Biochemist: The target is a HicA family toxin from a type II toxin-antitoxin system of Phreatobacter sp.

Target sequence: MGRAAKLMAAARSGSSLSFRDFEALLAACGFRLRATSGSHRLWKHEGSGVKLSVQSDGKDAKRYQIRQFLAIVDTHDLTLDER

The starting antibody Fv, numbered sequentially along each chain: VH: EVQLVESGGGLVQPKGSLKLSCATSGFTFSDSTMHWVRQAPGKDLEWVARIRRKANGSATYYAASVKDRITISRDDSQSMLYLEMNSLRSEDTAMYYCVRAVHTSHGLVFAFWGQGTTLTVSS VL: EIQMTQTTSSLSASLGDRVTISCRASQDVFNFLNWYQQQPDGAVKLLIYYASKLESGVPSRFSGSGSGTDYSLTITNLEQEDIATYFCQQSYLAPLTFGGGTKLEIK

Predicted starting complex, target first:
């Protein structure tokens, strides 16, 4: 039961995530940060080609971006990249 | 050679139940995400359900139209995919295809299709 | 849910012709758009993925194009074996929806 798996479970339960934890979850699913523009941070999953732009809400991740991430994970069968 | 062979279709009464099977060969089944797609007579192809590979916990996902009435499952030791359907309705009448998906750097593709098996729900 | 529309339900053409089949998505699918061929007996195979990439073993007379919400499949030098129904599919977000199909006939 690794940290990434706990973060995924929290995201799926509808719990709030800190922005730091959300980006850690993105990285654990194989996304890599590609660009920043102002407050927006563009992540890309190279294995599927999918992109997601994220922006914090204070210290928290935006809830709709967590939902977008979950829809992408489910559609493209993305997995946690546990070292 | 990849092969996907569906079976178990037939004529069923409304509210009845049926379990479709897909026998697979020619690839490592346990490493594959598998799908069911259906086509009602004269209608569009409709995605029904997906089950992830064993390494991803065989996690399932269903179309809203069939959620709570169907179960997708897999037997990795026998390389079999299943679709169990309950509370059948007339709109479930369709050809059902077993599909092996391939995940590429350019998205998901339904690269391999079985021949299909027909389910008919009658009065 | 993303709806896929193929407004032309059937199309007649002559051998050797060039035909183009259109597909429109209800929202941007970012080139996550595949094309499938369904034979009269129901057999289905992948032709094009990611809008324009040709699947291995598919003749080069098939090509795909488009972006955003508007996509097309082009068949040049039409052959008898191309009699089939052609479906587009978006693969951007589940449920993975298909167009209604375009049936190609030889006149």
């Amino acid at each position: 039961m690794g940290r990434a798996a706990k973060l995924m479970a929290a995201a799926r339960s509808g719990s709030s995530l800190s922005f730091r934890d959300f980006e850690a979850l993105l990285a654990a699913c194989g996304f890599r940060l590609r660009a920043t523009s102002g407050s927006h941070r563009l992540w890309k999953h190279e294995g599927s080609g999918v992109k997601l732009s994220v922006q914090s809400d204070g210290k928290d991740a935006k809830r709709y971006q967590i939902r977008q991430f979950l829809a992408i994970v489910d559609t493209h069968d993305l997995t946690l990249d546990e070292r | 050679e990849v092969q996907l062979v569906e079976s178990g279709g037939g004529l069923v009464q409304p509210k009845g139940s049926l379990k479709l099977s897909c026998a697979t060969s020619g690839f490592t089944f346990s490493d594959s995400t598998m799908h069911w797609v259906r086509q009602a007579p004269g209608k569009d192809l409709e995605w029904v359900a997906r089950i992830r590979r064993k390494a991803n916990g065989s996690a399932t996902y269903y179309a809203a139209s069939v959620k709570d009435r169907i179960t997708i499952s897999r037997d990795d030791s026998q390389s079999m995919l299943y679709l169990e359907m309950n509370s059948l309705r007339s709109e479930d009448t369709a050809m059902y295809y077993c599909v092996r998906a391939v995940h590429t750097s350019h998205g998901l593709v339904f690269a391999f299709w079985g021949q299909g098996t027909t389910l008919t729900v009658s009065s | 849910e993303i709806q896929m529309t193929q407004t032309t339900s059937s199309l007649s053409a002559s051998l050797g012709d060039r035909v183009t089949i259109s597909c429109r998505a209800s929202q941007d699918v970012f080139n996550f758009l595949n094309w499938y061929q369904q034979q009269p007996d129901g057999a289905v195979k992948l032709l094009i993925y990611y809008a324009s990439k040709l699947e291995s073993g598919v003749p080069s007379r098939f090509s795909g194009s488009g972006s955003g919400t508007d996509y097309s499949l082009t068949i040049t030098n039409l052959e008898q074996e191309d009699i089939a129904t052609y479906f587009c599919q978006q693969s951007y977000l589940a449920p993975l929806t298909f167009g209604g199909g375009t049936k190609l006939e030889i006149k």

How does it sit?

Structural biologist: The structures are predicted, and every binding outcome is computed from them rather than measured. VH Thr33, Arg50, Arg52 and His103 gather around target Asp74, His76 and Asp77, where a helix runs into a loop. CDR-H3 makes backbone hydrogen bonds to target Gly47 and Ser48. VL Phe32 rests on target Gly49 and Val50, while CDR-L3 follows the helix at Ala71, Thr75 and His76.

Biochemist: What does VH Arg52→Ile/Ser105→Phe do?

Structural biologist: Predicted binding is weaker, with no reliable pose. Arg52 in CDR-H2 forms salt bridges with target Asp74 and Asp77, which isoleucine cannot do, and Ser105 in CDR-H3 bonds to target Gly47 through its backbone. Losing the charge is a plausible cause, but the substitutions cannot be separated.

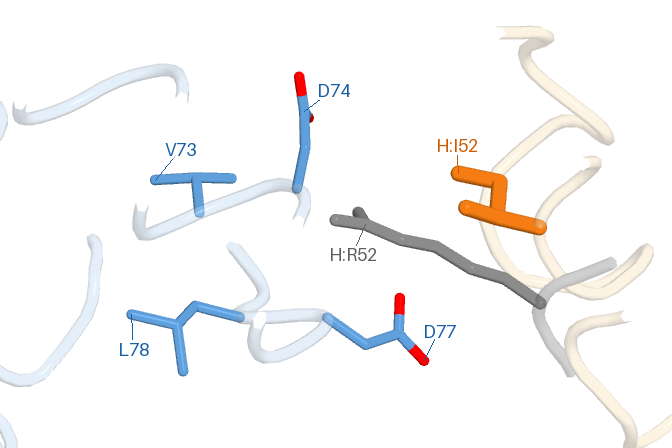
VH Arg52→Ile near target Asp74 and Asp77, with the old side chain gray, the new one orange and target residues blue. The close-ups each come from a single predicted structure, whose polar contacts are dashed; the description keeps to bonds found in a majority of the models.

Biochemist: And VH Arg53→Gln, also in CDR-H2?

Structural biologist: Computed binding is essentially unchanged. Arginine only grazes target Thr79, and glutamine only grazes Asp77, so little seems at stake here. The starting design remains the current lead.

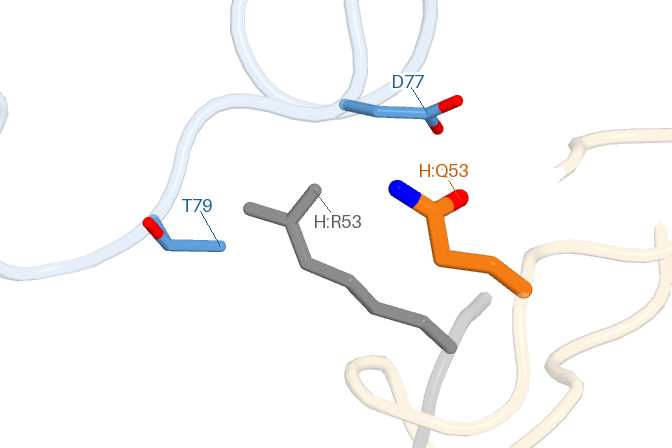
VH Arg53→Gln with target Asp77 and Thr79.

Biochemist: What about VH Thr104→Asp/VL Phe32→Tyr?

Structural biologist: This design is predicted to bind far worse, and its placement is uncertain. Thr104 brushes target Gly47 and Ser48, and Phe32 lies on Gly49 and Val50. Either the new charge or the added hydroxyl might fit poorly along that stretch.

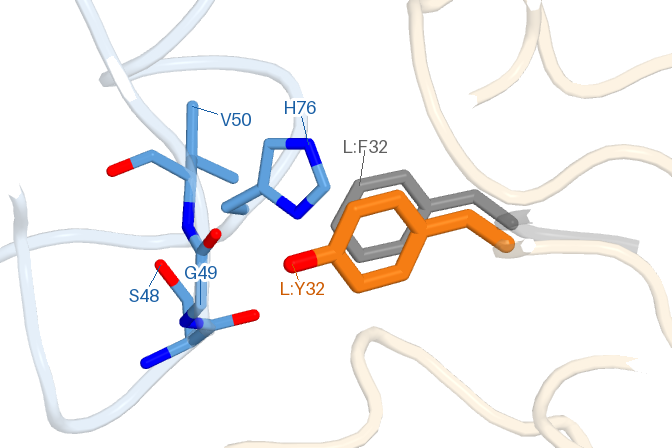
VL Phe32→Tyr, laid onto the earlier design's pose, with target Gly49, Val50 and His76.

Biochemist: How does VL Leu93→Ile in CDR-L3 fare?

Structural biologist: It is predicted to bind more tightly and becomes the current lead. Contact shifts from target Ala71 to Ile72, although VH Arg50 loses its hydrogen bond to the Asp74 backbone. Branching closer to the backbone may suit this nonpolar patch of helix.

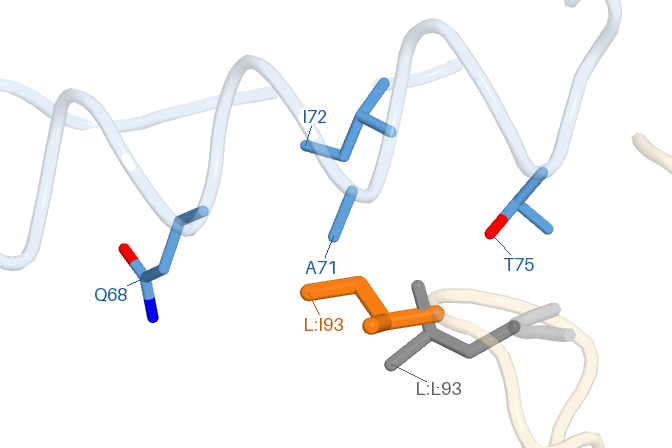
VL Leu93→Ile beside target Ala71 and Ile72.

Biochemist: And VL Ser91→Phe in the same loop?

Structural biologist: Computed binding goes down sharply. The backbone hydrogen bond to target His76 survives, but VH Leu108 and VL Phe32 now press against His76 while VH His103 loses its contact there. VH Arg52 also loosens on target Asp74. The bulky ring seems to rearrange its neighbors, and Ser91 stays.

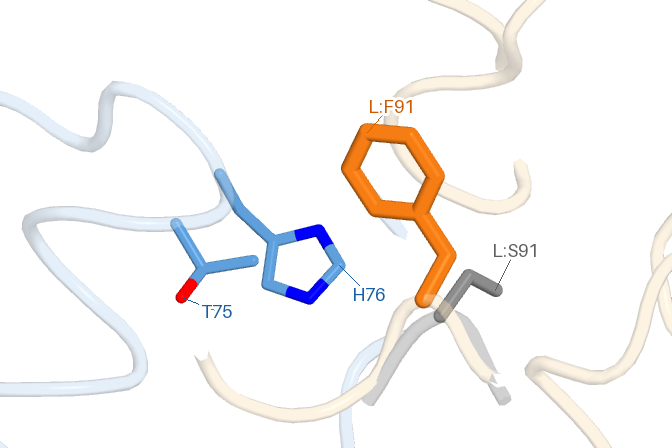
VL Ser91→Phe with target Thr75 and His76.

Biochemist: What happens with VL Tyr50→Lys in CDR-L2?

Structural biologist: Predicted binding is about the same. Neither residue makes a lasting contact with the target in these designs, which probably explains the indifference. Tyrosine is retained.

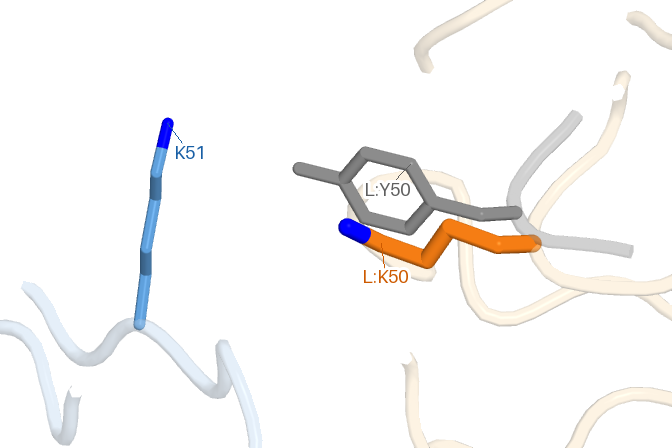
VL Tyr50→Lys with target Lys51.

Biochemist: And VH His103→Leu in CDR-H3?

Structural biologist: That is expected to reduce affinity. Both side chains lie against target His76 and Asp77, so the contacts don't explain it. A polar ring may simply suit those polar partners better.

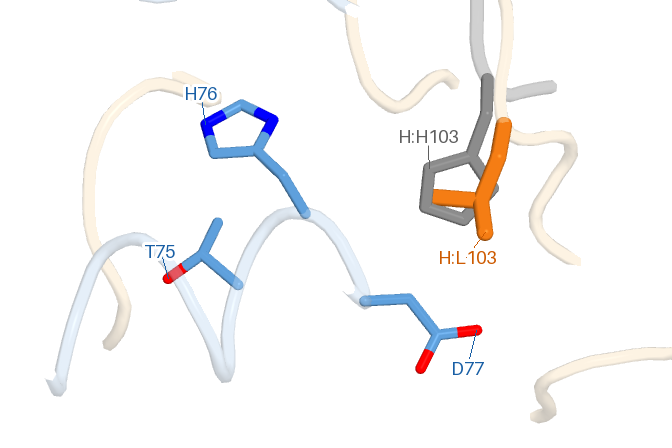
VH His103→Leu against target His76 and Asp77.

Biochemist: Further along that loop, VH Gly107→Ser?

Structural biologist: Predicted binding is stronger, making this the current lead. Glycine's backbone hydrogen bond to target Ser48 disappears, serine finds no stable partner, and VH His103 leaves Asp77. However, VH Arg50 gains a salt bridge and a hydrogen bond with target Asp74, and VH Leu108 settles against His76. The benefit looks indirect, perhaps from a shift in the loop.

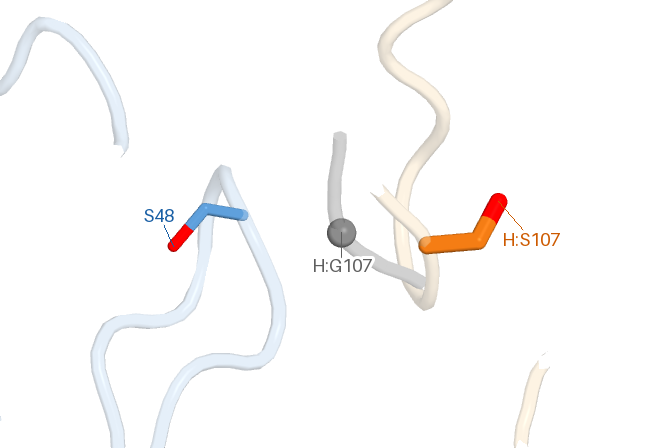
VH Gly107→Ser with target Ser48.

Biochemist: What does VL Ser91→Asp give?

Structural biologist: It is predicted to bind much more weakly, without a dependable pose. Serine's backbone bonds to target His76. Since phenylalanine also fares badly, I infer that this position tolerates neither bulk nor a negative charge.

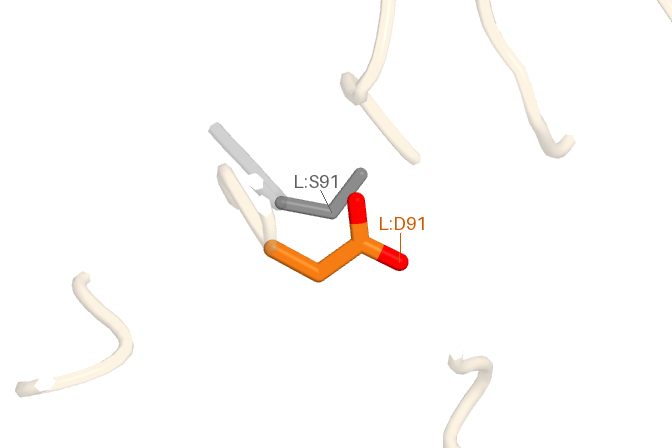
VL Ser91→Asp, with no target residue close enough to be drawn.

Biochemist: And its neighbor, VL Tyr92→Phe?

Structural biologist: Computed binding drops steeply. Tyrosine spans target Val50, Lys51 and Ile72 and hydrogen-bonds to the Lys51 backbone. Phenylalanine keeps Ile72 and the backbone bond to His76 but loses the strand, and the VH Arg50 salt bridge goes too. The hydroxyl apparently anchors the ring between strand and helix.

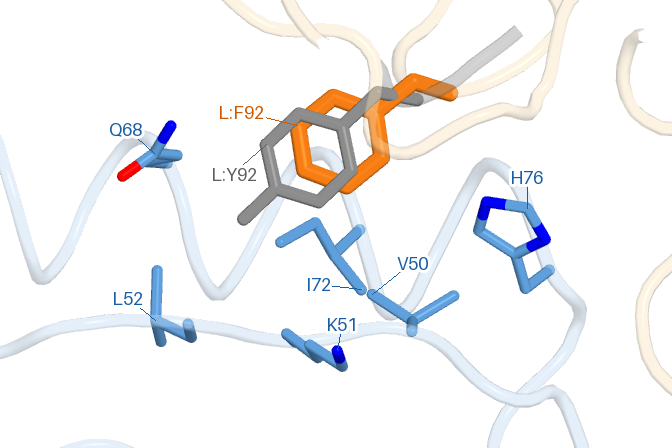
VL Tyr92→Phe among target Val50, Lys51, Ile72 and His76.

Biochemist: How about VL Ala94→Thr?

Structural biologist: The design is predicted to bind worse. Threonine keeps the backbone bond to target Thr75 and trades alanine's snug contact for another hydrogen bond, while VH Asn56 gains one to Asp77. Extra hydrogen bonds need not help, since polar groups must shed water to form them; a methyl may just fit better.

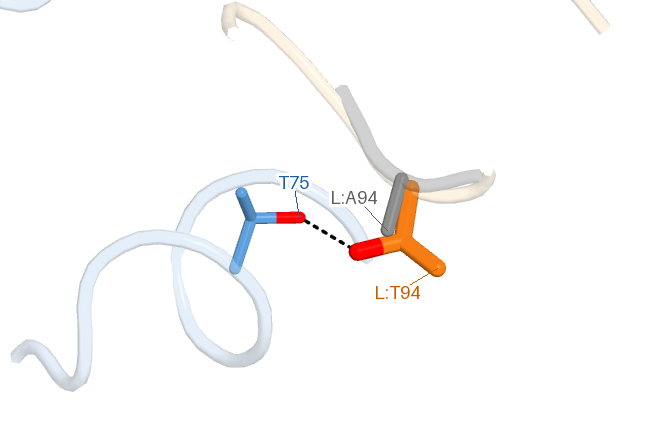
VL Ala94→Thr beside target Thr75.

Biochemist: And VL Ile93→Lys?

Structural biologist: Predicted binding is far weaker, and no convincing pose emerges. Isoleucine nestles against target Gln68 and Ile72, where a long, charged side chain is probably a poor replacement.

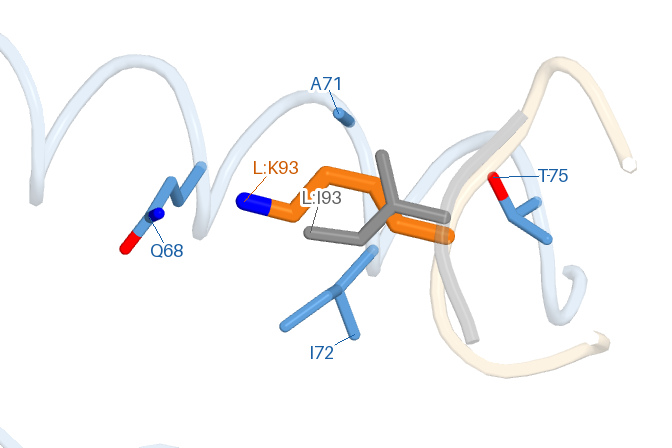
VL Ile93→Lys, laid onto the earlier design's pose, with target Gln68 and Ile72.

Biochemist: In CDR-L1, what about VL Phe30→Glu?

Structural biologist: Computed binding goes down. Phenylalanine covers target Leu42 and Lys51, whereas glutamate hardly reaches Lys51, and VH Arg50 loses its salt bridge to Asp74. This surface seems to favor nonpolar cover over an opposite charge.

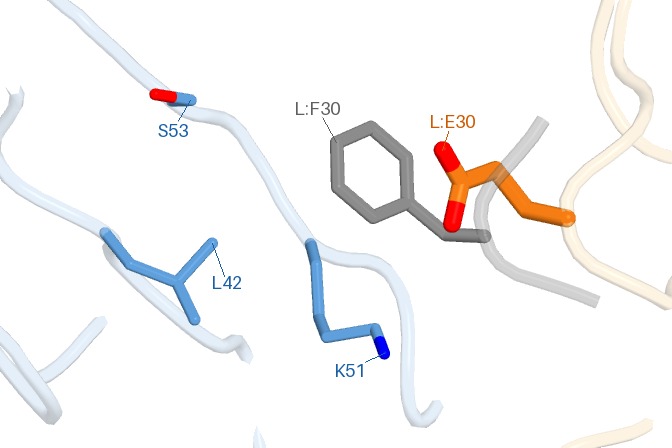
VL Phe30→Glu near target Leu42 and Lys51.

Biochemist: What does VL Ile93→His do?

Structural biologist: It is expected to reduce affinity greatly, again leaving the pose unresolved. A flat, polar ring replaces the isoleucine that meets target Gln68 and Ile72. Taken with leucine and lysine, this suggests a preference for a branched aliphatic side chain, so Ile93 stays.

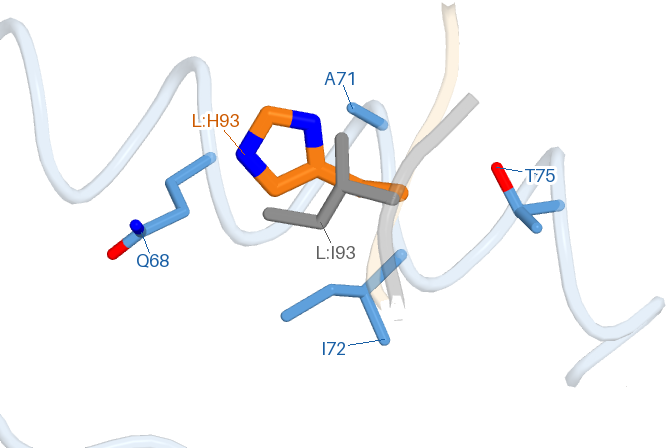
VL Ile93→His with target Gln68, Ala71 and Ile72.

Biochemist: And VH Arg50→His in CDR-H2?

Structural biologist: This is predicted to bind better and becomes the current lead. Histidine gives up the salt bridge to target Asp74 but keeps the hydrogen bond to its backbone. VH Thr33 now contacts target Asp77, and VH Arg52 switches a hydrogen bond from the Asp74 backbone to that of Leu78, though it nears the like-charged Arg12. VL Phe30 and Ala94 lose some packing. The shorter residue may let CDR-H2 seat better.

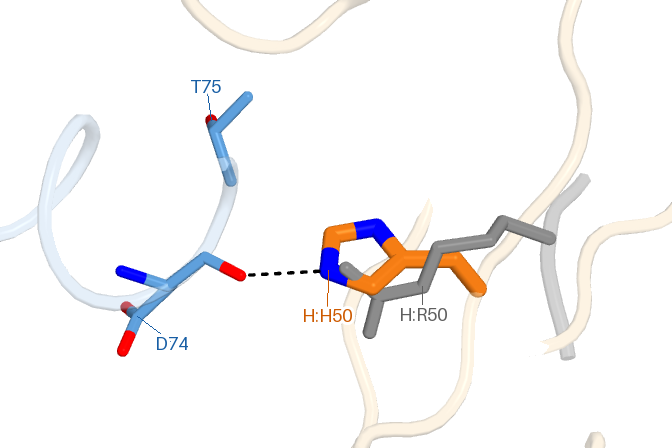
VH Arg50→His with target Asp74 and Thr75.

Biochemist: What about VH Ser107→Gly/VL Phe32→Asn?

Structural biologist: Computed binding goes up, and both substitutions are carried forward. Glycine restores the backbone bond to target Ser48, which serine only skims. Asparagine largely gives up phenylalanine's contacts with target Gly49, Val50 and His76, while VL Tyr50 gains a hydrogen bond to the Gly49 backbone. VH His103 regains Asp77 and VL Phe30 regains Lys51, though a few other contacts lapse. The smaller residues may let the target sit closer, but neither earns the credit alone, particularly as serine was favored earlier.

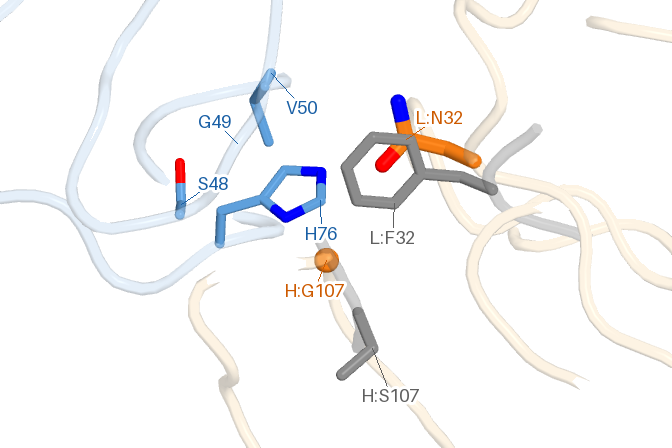
VH Ser107→Gly/VL Phe32→Asn with target Ser48, Gly49, Val50 and His76.

Biochemist: Which design is best overall?

Structural biologist: That last one, which is predicted to bind far more tightly than the start, with a confidently modelled interface. It carries VH Arg50→His/VL Phe32→Asn/VL Leu93→Ile, with VH position 107 back to glycine.

Final sequences: VH: EVQLVESGGGLVQPKGSLKLSCATSGFTFSDSTMHWVRQAPGKDLEWVAHIRRKANGSATYYAASVKDRITISRDDSQSMLYLEMNSLRSEDTAMYYCVRAVHTSHGLVFAFWGQGTTLTVSS VL: EIQMTQTTSSLSASLGDRVTISCRASQDVFNNLNWYQQQPDGAVKLLIYYASKLESGVPSRFSGSGSGTDYSLTITNLEQEDIATYFCQQSYIAPLTFGGGTKLEIK

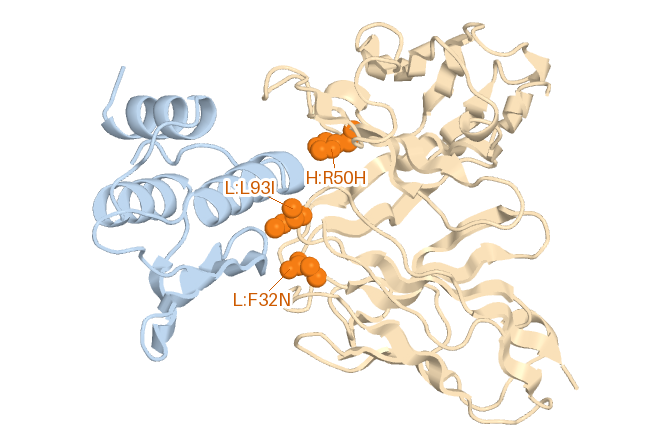
The whole final complex, with the target pale blue, the binder pale orange and side chains that differ from the start as orange spheres.

Biochemist: So what does this target want from a binder?

Structural biologist: The predictions favor a polar grip on target Asp74 and Asp77, supplied by VH Arg52 with help from Arg53, Asn56 and Tyr61. Histidine is preferred to arginine at VH 50 and to leucine at VH 103. CDR-H3 meets target Ser48 and Gly49 backbone to backbone, and Gly107 works well in combination with VL Asn32.

In VL, they favor small, uncharged Ser91 and Ala94 beside target His76 and Thr75, Tyr92 with its hydroxyl to bridge strand and helix, aliphatic Ile93 against Ile72, and nonpolar Phe30 over Leu42. They argue against bulk or negative charge at VL 91, removing the hydroxyl at 92, polar or charged residues at 93, threonine at 94 and glutamate at 30.